Interviewer: The target is a 3'-5' exonuclease domain-containing protein from Nelumbo nucifera: MNNDNISIRHHRKASVKPHRAFTVNFFGNKIRTIVTTNFAVVKKWVYKIRYFYRARRDQLVIGLGVQWPVNDPSQSYTLQLCVGRHCLVLHLFYTRYVPRIFHRFLADGRNTFVGIWNYNDEIKLRKSQQKLLVSRLVDVRCVAAARMDMSLQASMETLAEAILGREGVNKHIEIATSDWGRGFLSKEQVLYACLDAFASSEIGKKLEAWDWTD

The starting minibinder is: MSEEEKEKLLKKIEEVEKIITKMQMKEQDKVDNLFEALRDLVEAIVESEEEKKKYLEKVDDLDDKLSEKVYKFFDKLLDIVDELRKKVKKS

Predicted starting complex, target first:
């Protein structure tokens, strides 16, 4: 089920080992999405983020989401991160290790990582082979409830409509429960991961989540 | 200090900050080029997949260590810039 305002394009020429490149369109926003398991690609992505977003380093809002197959819910198989129009989809299950700058990026208390229904994400990331620690993970449902008197049961679709003015932002259950352990993520899985992280980041920015205290 | 002097100094600080970040990017590109070339050599020379994985892990570890040193060096320079900015704003 497609929203005409949400689409994905695979860049086959730019998709050379060790990564795959996509552009996700979200209501005219072009999100450069990299899917990888590669140490050097992850390192370069983090350096790019720190370079482009240095001016906002004390108020950086990063969309964070995780996925796993139904038959192994104990750990995260993918980690998606979105800062502005840059998205990384790291296939953790097939990743040996990540660079120290990535660990430091996740552990940096100046970074506000945001998501929706994300309580278990922190635990699943710690249980990954890489033992990833995220120092500041915020559920934007809590922020929206406090600052906009919205329901704690709000869906991504409800939050995107109320906060971003974007209708039809639906996270499809068929993709959510798909096989995230497959060797190459489908375009639909990449779109899902990117949408989850990007929408969360945009909602978090609108809510000014960087100054949120639990 | 006058507000005009503060503005001129803040502009100079911004210019130095841009030089530092641009230089950091260039130095990290050199590190990246080195390790890309080294990985290419491992792929071309080492035939055993098991041995290749051992070399690539060692190369990745060295890449991480050198990249970390580059990052920390420029981060220290940026810390100084941040401290100077605070001093000008307080004066």
């Amino acid at each position: 089920m497609n929203n005409d305002n949400i689409s994905i394009r695979h860049h086959r020429k730019a998709s050379v080992k060790p990564h795959r490149a996509f552009t996700v369109n979200f209501f005219g926003n072009k999100i450069r999405t990299i899917v990888t398991t590669n140490f050097a690609v992850v390192k370069k992505w983090v350096y790019k983020i720190r370079y482009f977003y240095r001016a906002r380093r004390d108020q950086l809002v990063i969309g964070l989401g995780v996925q796993w197959p139904v038959n192994d819910p104990s750990q995260s198989y993918t980690l998606q991160l979105c800062v502005g129009r840059h998205c990384l989809v790291l296939h953790l299950f097939y990743t040996r290790y990540v660079p120290r700058i990535f660990h430091r990026f996740l552990a940096d208390g100046r970074n506000t990582f945001v998501g929706i229904w994300n309580y278990n994400d922190e635990i699943k990331l710690r249980k990954s082979q890489q033992k990833l620690l995220v120092s500041r993970l915020v559920d934007v449902r809590c922020v929206a409830a406090a600052r906009m008197d919205m329901s704690l049961q709000a869906s991504m679709e409800t939050l995107a409509e109320a906060i971003l003015g974007r209708e039809g932002v639906n996270k499809h259950i068929e993709i959510a429960t798909s096989d995230w352990g497959r060797g190459f993520l489908s375009k639909e899985q990449v779109l899902y991961a990117c949408l989850d992280a990007f929408a969360s980041s945009e909602i978090g920015k609108k809510l000014e989540a960087w100054d949120w205290t639990d | 200090m006058s507000e005009e002097e503060k503005e001129k100094l803040l502009k100079k600080i911004e210019e130095v900050e841009k030089i530092i970040t641009k230089m950091q990017m260039k130095e990290q590109d050199k590190v990246d080029n080195l390790f890309e070339a080294l990985r290419d050599l491992v792929e071309a020379i080492v035939e055993s997949e098991e041995e290749k994985k051992k070399y690539l892990e060692k190369v990745d570890d060295l890449d991480d260590k050198l990249s970390e040193k580059v990052y920390k060096f420029f981060d220290k320079l940026l810390d100084i810039v941040d401290e100077l900015r605070k001093k000008v704003k307080k004066s």

Designer: All structures and outcomes here are computed predictions, plausible but not confirmed by measurement.

Interviewer: The binder's Ser67 hydrogen-bonds to the target's Lys43 and, through its backbone, Tyr47. What does Ser67Asp do?

Designer: It is predicted to diminish binding, and the mutant has no reliable placement. Despite the nearby lysine, this spot may not accommodate a larger, charged group.

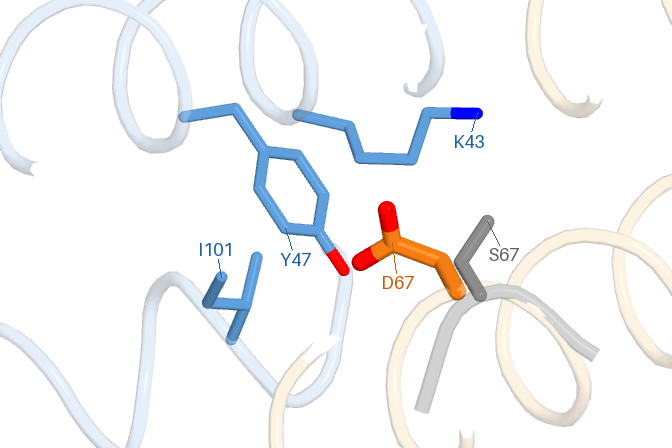
Ser67Asp, with the old side chain gray, the new one orange, and target Lys43, Tyr47 and Ile101 blue. Here and below, any dashes link polar atoms that lie close in one sampled model; the text follows the consensus of the predictions, so the two can differ.

Interviewer: And Ser67Arg, at that same serine?

Designer: Predicted affinity decreases sharply, again without a dependable pose. Since both charges fare badly, size may be the problem.

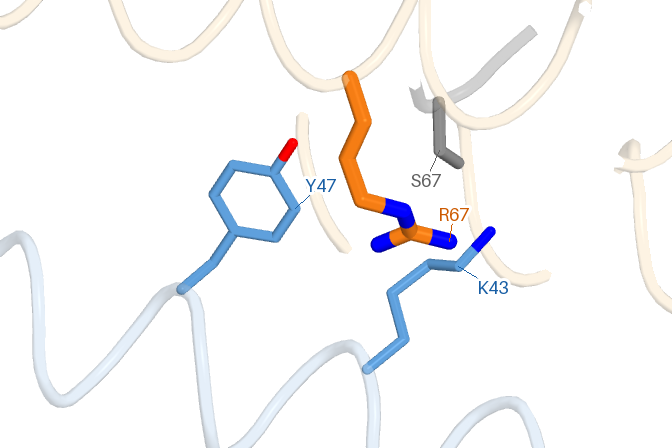
Ser67Arg beside target Lys43 and Tyr47.

Interviewer: The binder's Glu68 forms a salt bridge with the target's Arg104. What about Glu68Asp?

Designer: This mutant is a better predicted binder and becomes the current lead. Aspartate keeps the bridge and also rests against the target's Arg100. The shorter acid probably fits these arginines more snugly.

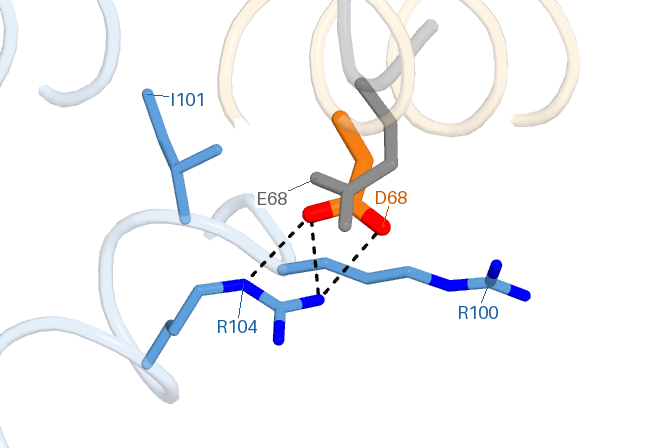
Glu68Asp with target Arg100, Ile101 and Arg104.

Interviewer: Glu57Asp shortens another acid, one paired with the target's Arg96. What happens?

Designer: Predicted affinity is essentially unchanged, so the swap is not kept. The salt bridge survives, suggesting either length serves.

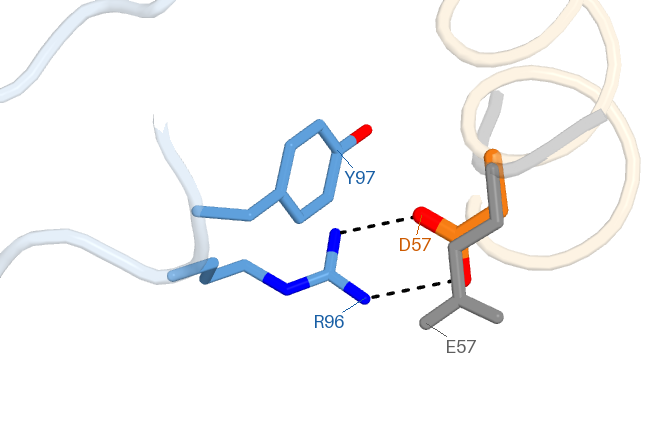
Glu57Asp near target Arg96 and Tyr97.

Interviewer: The binder's Asp64 touches the target's Phe39, Pro99 and Arg100, forming a salt bridge with that arginine and a hydrogen bond to its backbone. How does Asp64Phe fare?

Designer: It is inferior by the score. The binder shifts, and the ring lies against the target's Arg100, Ile101 and Arg104. That packing apparently cannot replace the two polar interactions.

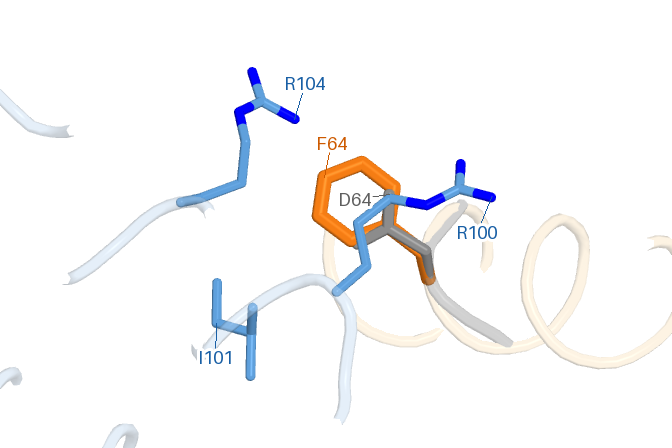
Asp64Phe with target Arg100, Ile101 and Arg104.

Interviewer: What about Asp64Trp in the same spot?

Designer: That is a far poorer predicted binder, with no convincing placement. The indole is probably too bulky so near the target's backbone.

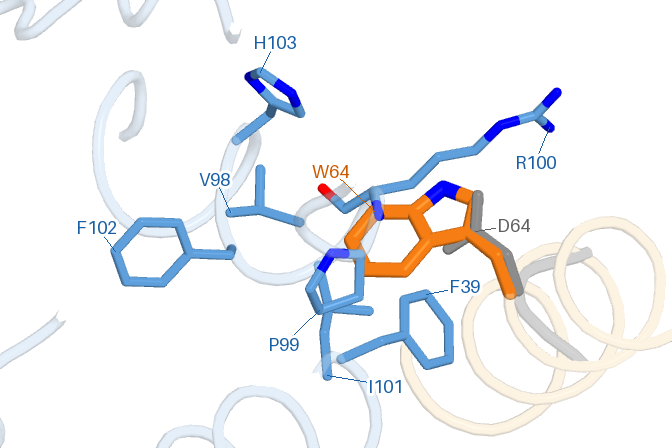
Asp64Trp amid target Phe39, Pro99, Arg100 and Ile101.

Interviewer: And Asp64Asn, which has the aspartate's shape but is neutral?

Designer: Predicted affinity decreases. Asparagine still touches the target's Phe39 and bonds to the backbone of its Arg100, but the salt bridge is gone. The charge itself seems to matter.

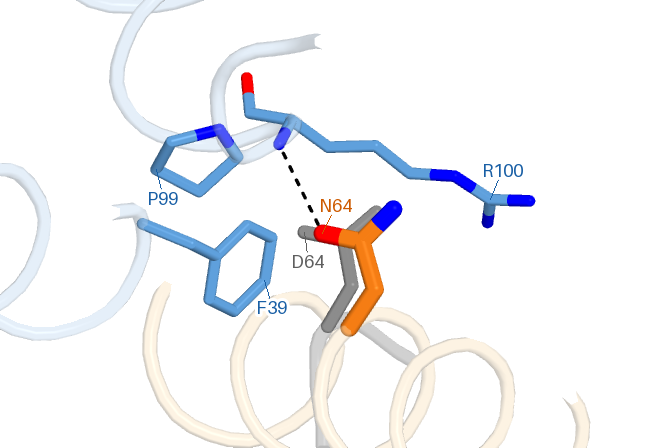
Asp64Asn beside target Phe39, Pro99 and Arg100.

Interviewer: Ser67Gln comes with Asp68Thr. The serine bonds to the target's Lys43 and Tyr47, while the aspartate meets its Arg100 and Arg104. What is the result?

Designer: The pair is predicted to diminish binding greatly, and the pose is uncertain. Crowding at 67 and lost charge at 68 are both plausible causes, but they cannot be separated.

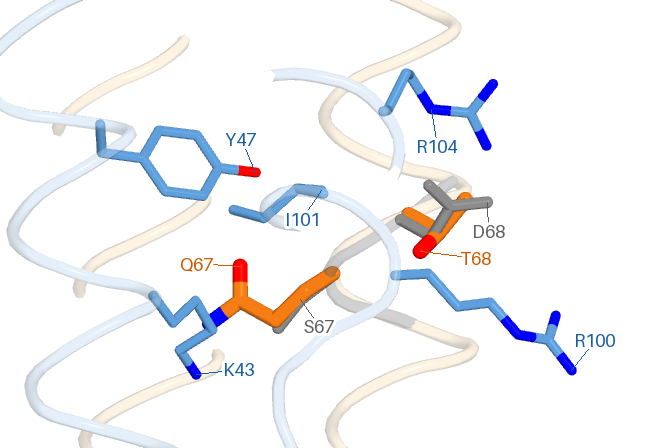
Ser67Gln and Asp68Thr with target Lys43, Tyr47, Arg100 and Arg104.

Interviewer: What about Asp64Asn with Asp68Phe, replacing two acids that touch the target's Arg100?

Designer: This mutant is inferior to the current lead by the score. Asparagine keeps the backbone bond, and phenylalanine contacts the target's Arg100, Ile101 and Arg104. Both positions lose their salt bridges, a likely cost. Asp64Asn is unfavorable alone, so the ring's own effect is unclear.

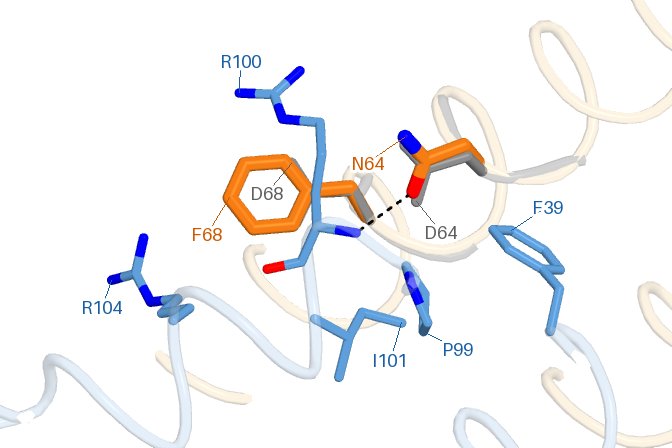
Asp64Asn and Asp68Phe with target Phe39, Arg100, Ile101 and Arg104.

Interviewer: The binder's Asp60 only grazes the target's Phe39 and Tyr97. What does Asp60Tyr do?

Designer: It is predicted to boost binding greatly and joins the current lead. Tyrosine settles against both rings and hydrogen-bonds to the backbone of the target's Val98. An aromatic side chain likely covers this patch much better than a small acid can.

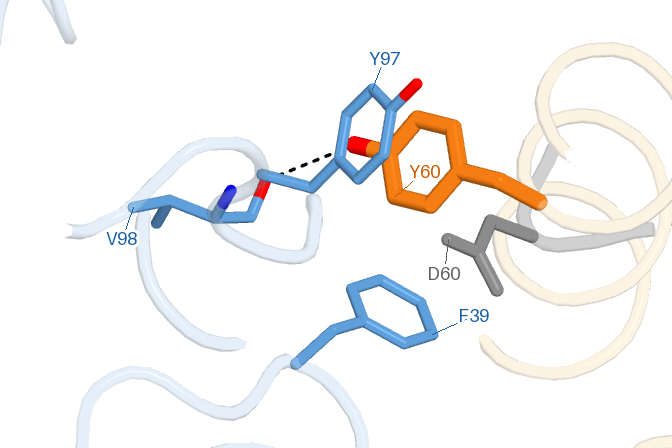
Asp60Tyr with target Phe39, Tyr97 and Val98.

Interviewer: On the binder's first helix, Thr21 touches the target's Arg50, Tyr51 and Arg54, and binder Met25 touches target Tyr47 and Tyr51. How about Thr21Ala with Met25Phe?

Designer: Predicted affinity increases, and both swaps carry forward. The binder repositions, with alanine against the target's Tyr51 and phenylalanine against its Tyr47 and Lys48. A small residue beside a broad ring may match this surface better, though neither can be credited alone.

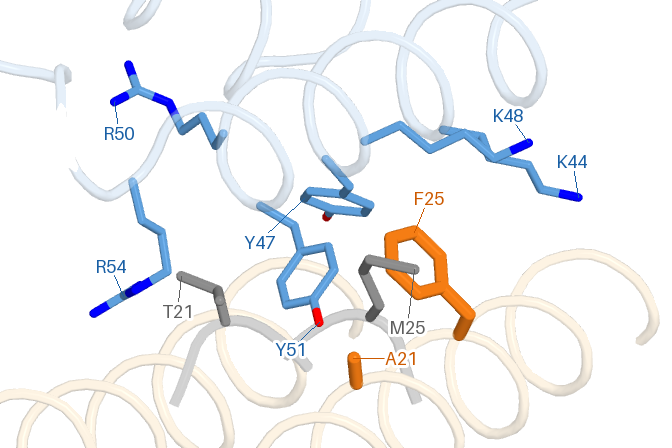
Thr21Ala and Met25Phe with target Tyr47, Lys48, Tyr51 and Arg54.

Interviewer: The binder's Lys65 hardly reaches the target's Arg100. What comes of Lys65Asp?

Designer: The mutant is superior by the score and becomes the current lead. The new aspartate forms a salt bridge with that arginine, as the binder's Asp68 now does too. Replacing a like charge with an opposite one probably explains the gain.

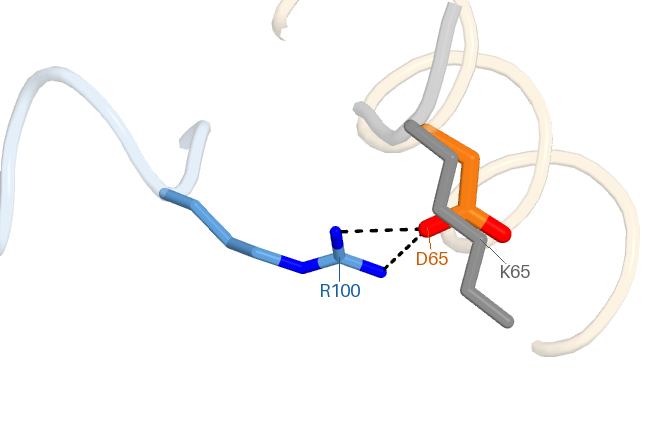
Lys65Asp beside target Arg100.

Interviewer: The binder's Leu78 leans on the target's Arg54. What about Leu78Phe?

Designer: Predicted binding stays about level, so leucine remains. The ring reaches the target's Tyr51 as well as Arg54, but the added contact seems to bring no net benefit.

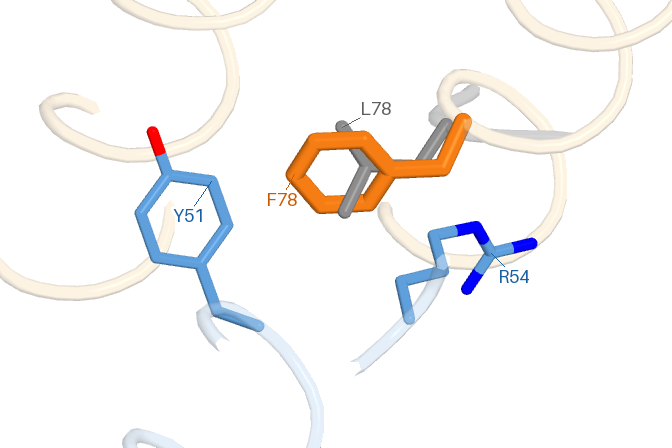
Leu78Phe with target Tyr51 and Arg54.

Interviewer: The binder's Asp61 has a salt bridge and a backbone hydrogen bond with the target's Arg100, while binder Lys86 makes no lasting contact. What do Asp61Glu and Lys86Glu do together?

Designer: Predicted affinity hardly moves, and neither is kept. The binder's Glu61 just brushes the arginine, Glu86 stays unengaged, and Asp64 loses its salt bridge. The contacts don't explain why this costs so little, though neighboring acids may compensate.

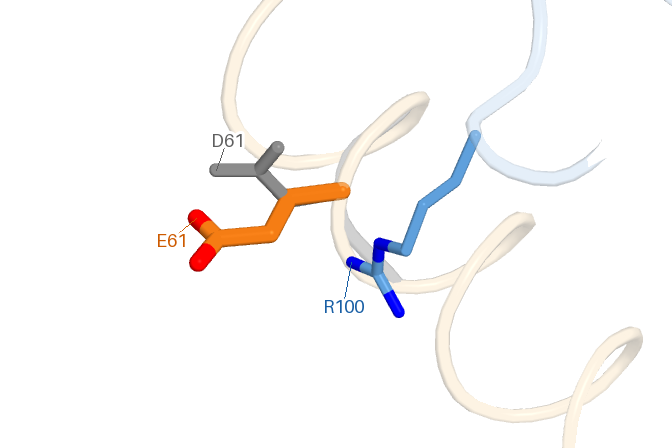
Asp61Glu near target Arg100.

Interviewer: The binder's Asp82 forms a salt bridge with the target's Arg54. How does Asp82Tyr compare?

Designer: It is a poorer predicted binder. Tyrosine touches the target's Ala55, Arg57 and Asp58, hydrogen-bonding to the last. However, the original bridge goes, and the binder's Asp75, Leu78 and Asp79 also let go of target Arg54. Those losses probably outweigh a new bridge from the binder's Glu17.

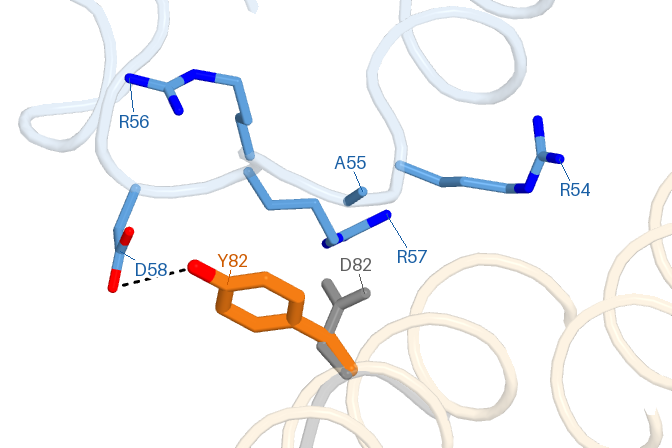
Asp82Tyr with target Arg54, Ala55, Arg57 and Asp58.

Interviewer: Back at the leucine resting on the target's Arg54, what does Leu78Gln do?

Designer: Predicted affinity decreases steeply. The binder shifts, glutamine meets the target's Arg57, and the binder's Phe25 leaves target Tyr47 and Lys48. Since phenylalanine is tolerated at 78, the position seems to need a nonpolar side chain.

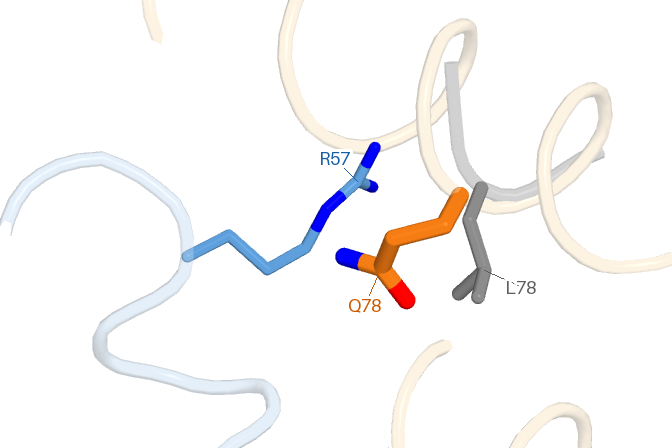
Leu78Gln beside target Arg57.

Interviewer: And Asp64His, at the aspartate lying against the target's Phe39, Pro99 and Arg100?

Designer: It is predicted to diminish binding. Histidine preserves that packing and the backbone hydrogen bond but lacks the salt bridge. As with the other replacements here, the missing negative charge is a likely cause.

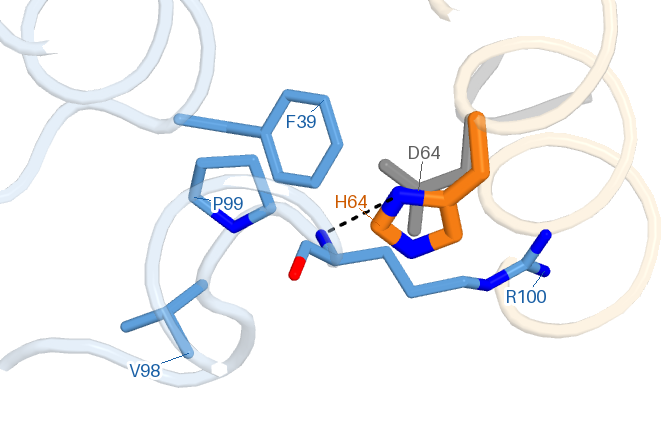
Asp64His with target Phe39, Val98, Pro99 and Arg100.

Interviewer: Which design is best overall?

Designer: The one carrying Thr21Ala, Met25Phe, Asp60Tyr, Lys65Asp and Glu68Asp. It is a far better predicted binder than the starting design, with a confidently modelled interface. Its sequence is: MSEEEKEKLLKKIEEVEKIIAKMQFKEQDKVDNLFEALRDLVEAIVESEEEKKKYLEKVYDLDDDLSDKVYKFFDKLLDIVDELRKKVKKS

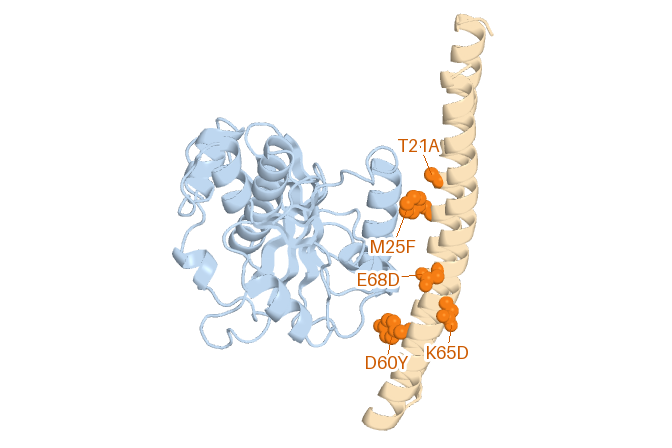
The final complex, with the target pale blue, the binder pale orange, and side chains that differ from the start as orange spheres.

Interviewer: What does this target want from a binder?

Designer: The predictions favor acids facing its many basic residues. The binder's aspartates at 61, 64, 65 and 68 surround the target's Arg100, with 68 also reaching its Arg104. Those at 75, 79 and 82 pair with target Arg54, and those at 29, 32 and 63 with target Lys44 or Lys43.

They also favor rings against the target's exposed aromatics. The clearest case is binder Tyr60 on target Phe39 and Tyr97. Binder Phe25 and Tyr71 meet target Tyr47, while the small binder Ala21 sits against target Tyr51.

They favor keeping a small serine at binder position 67 and a nonpolar residue at 78. They argue against enlarging 67, putting polar glutamine at 78, or removing the acid at 64 or 82, even when the replacement makes new contacts.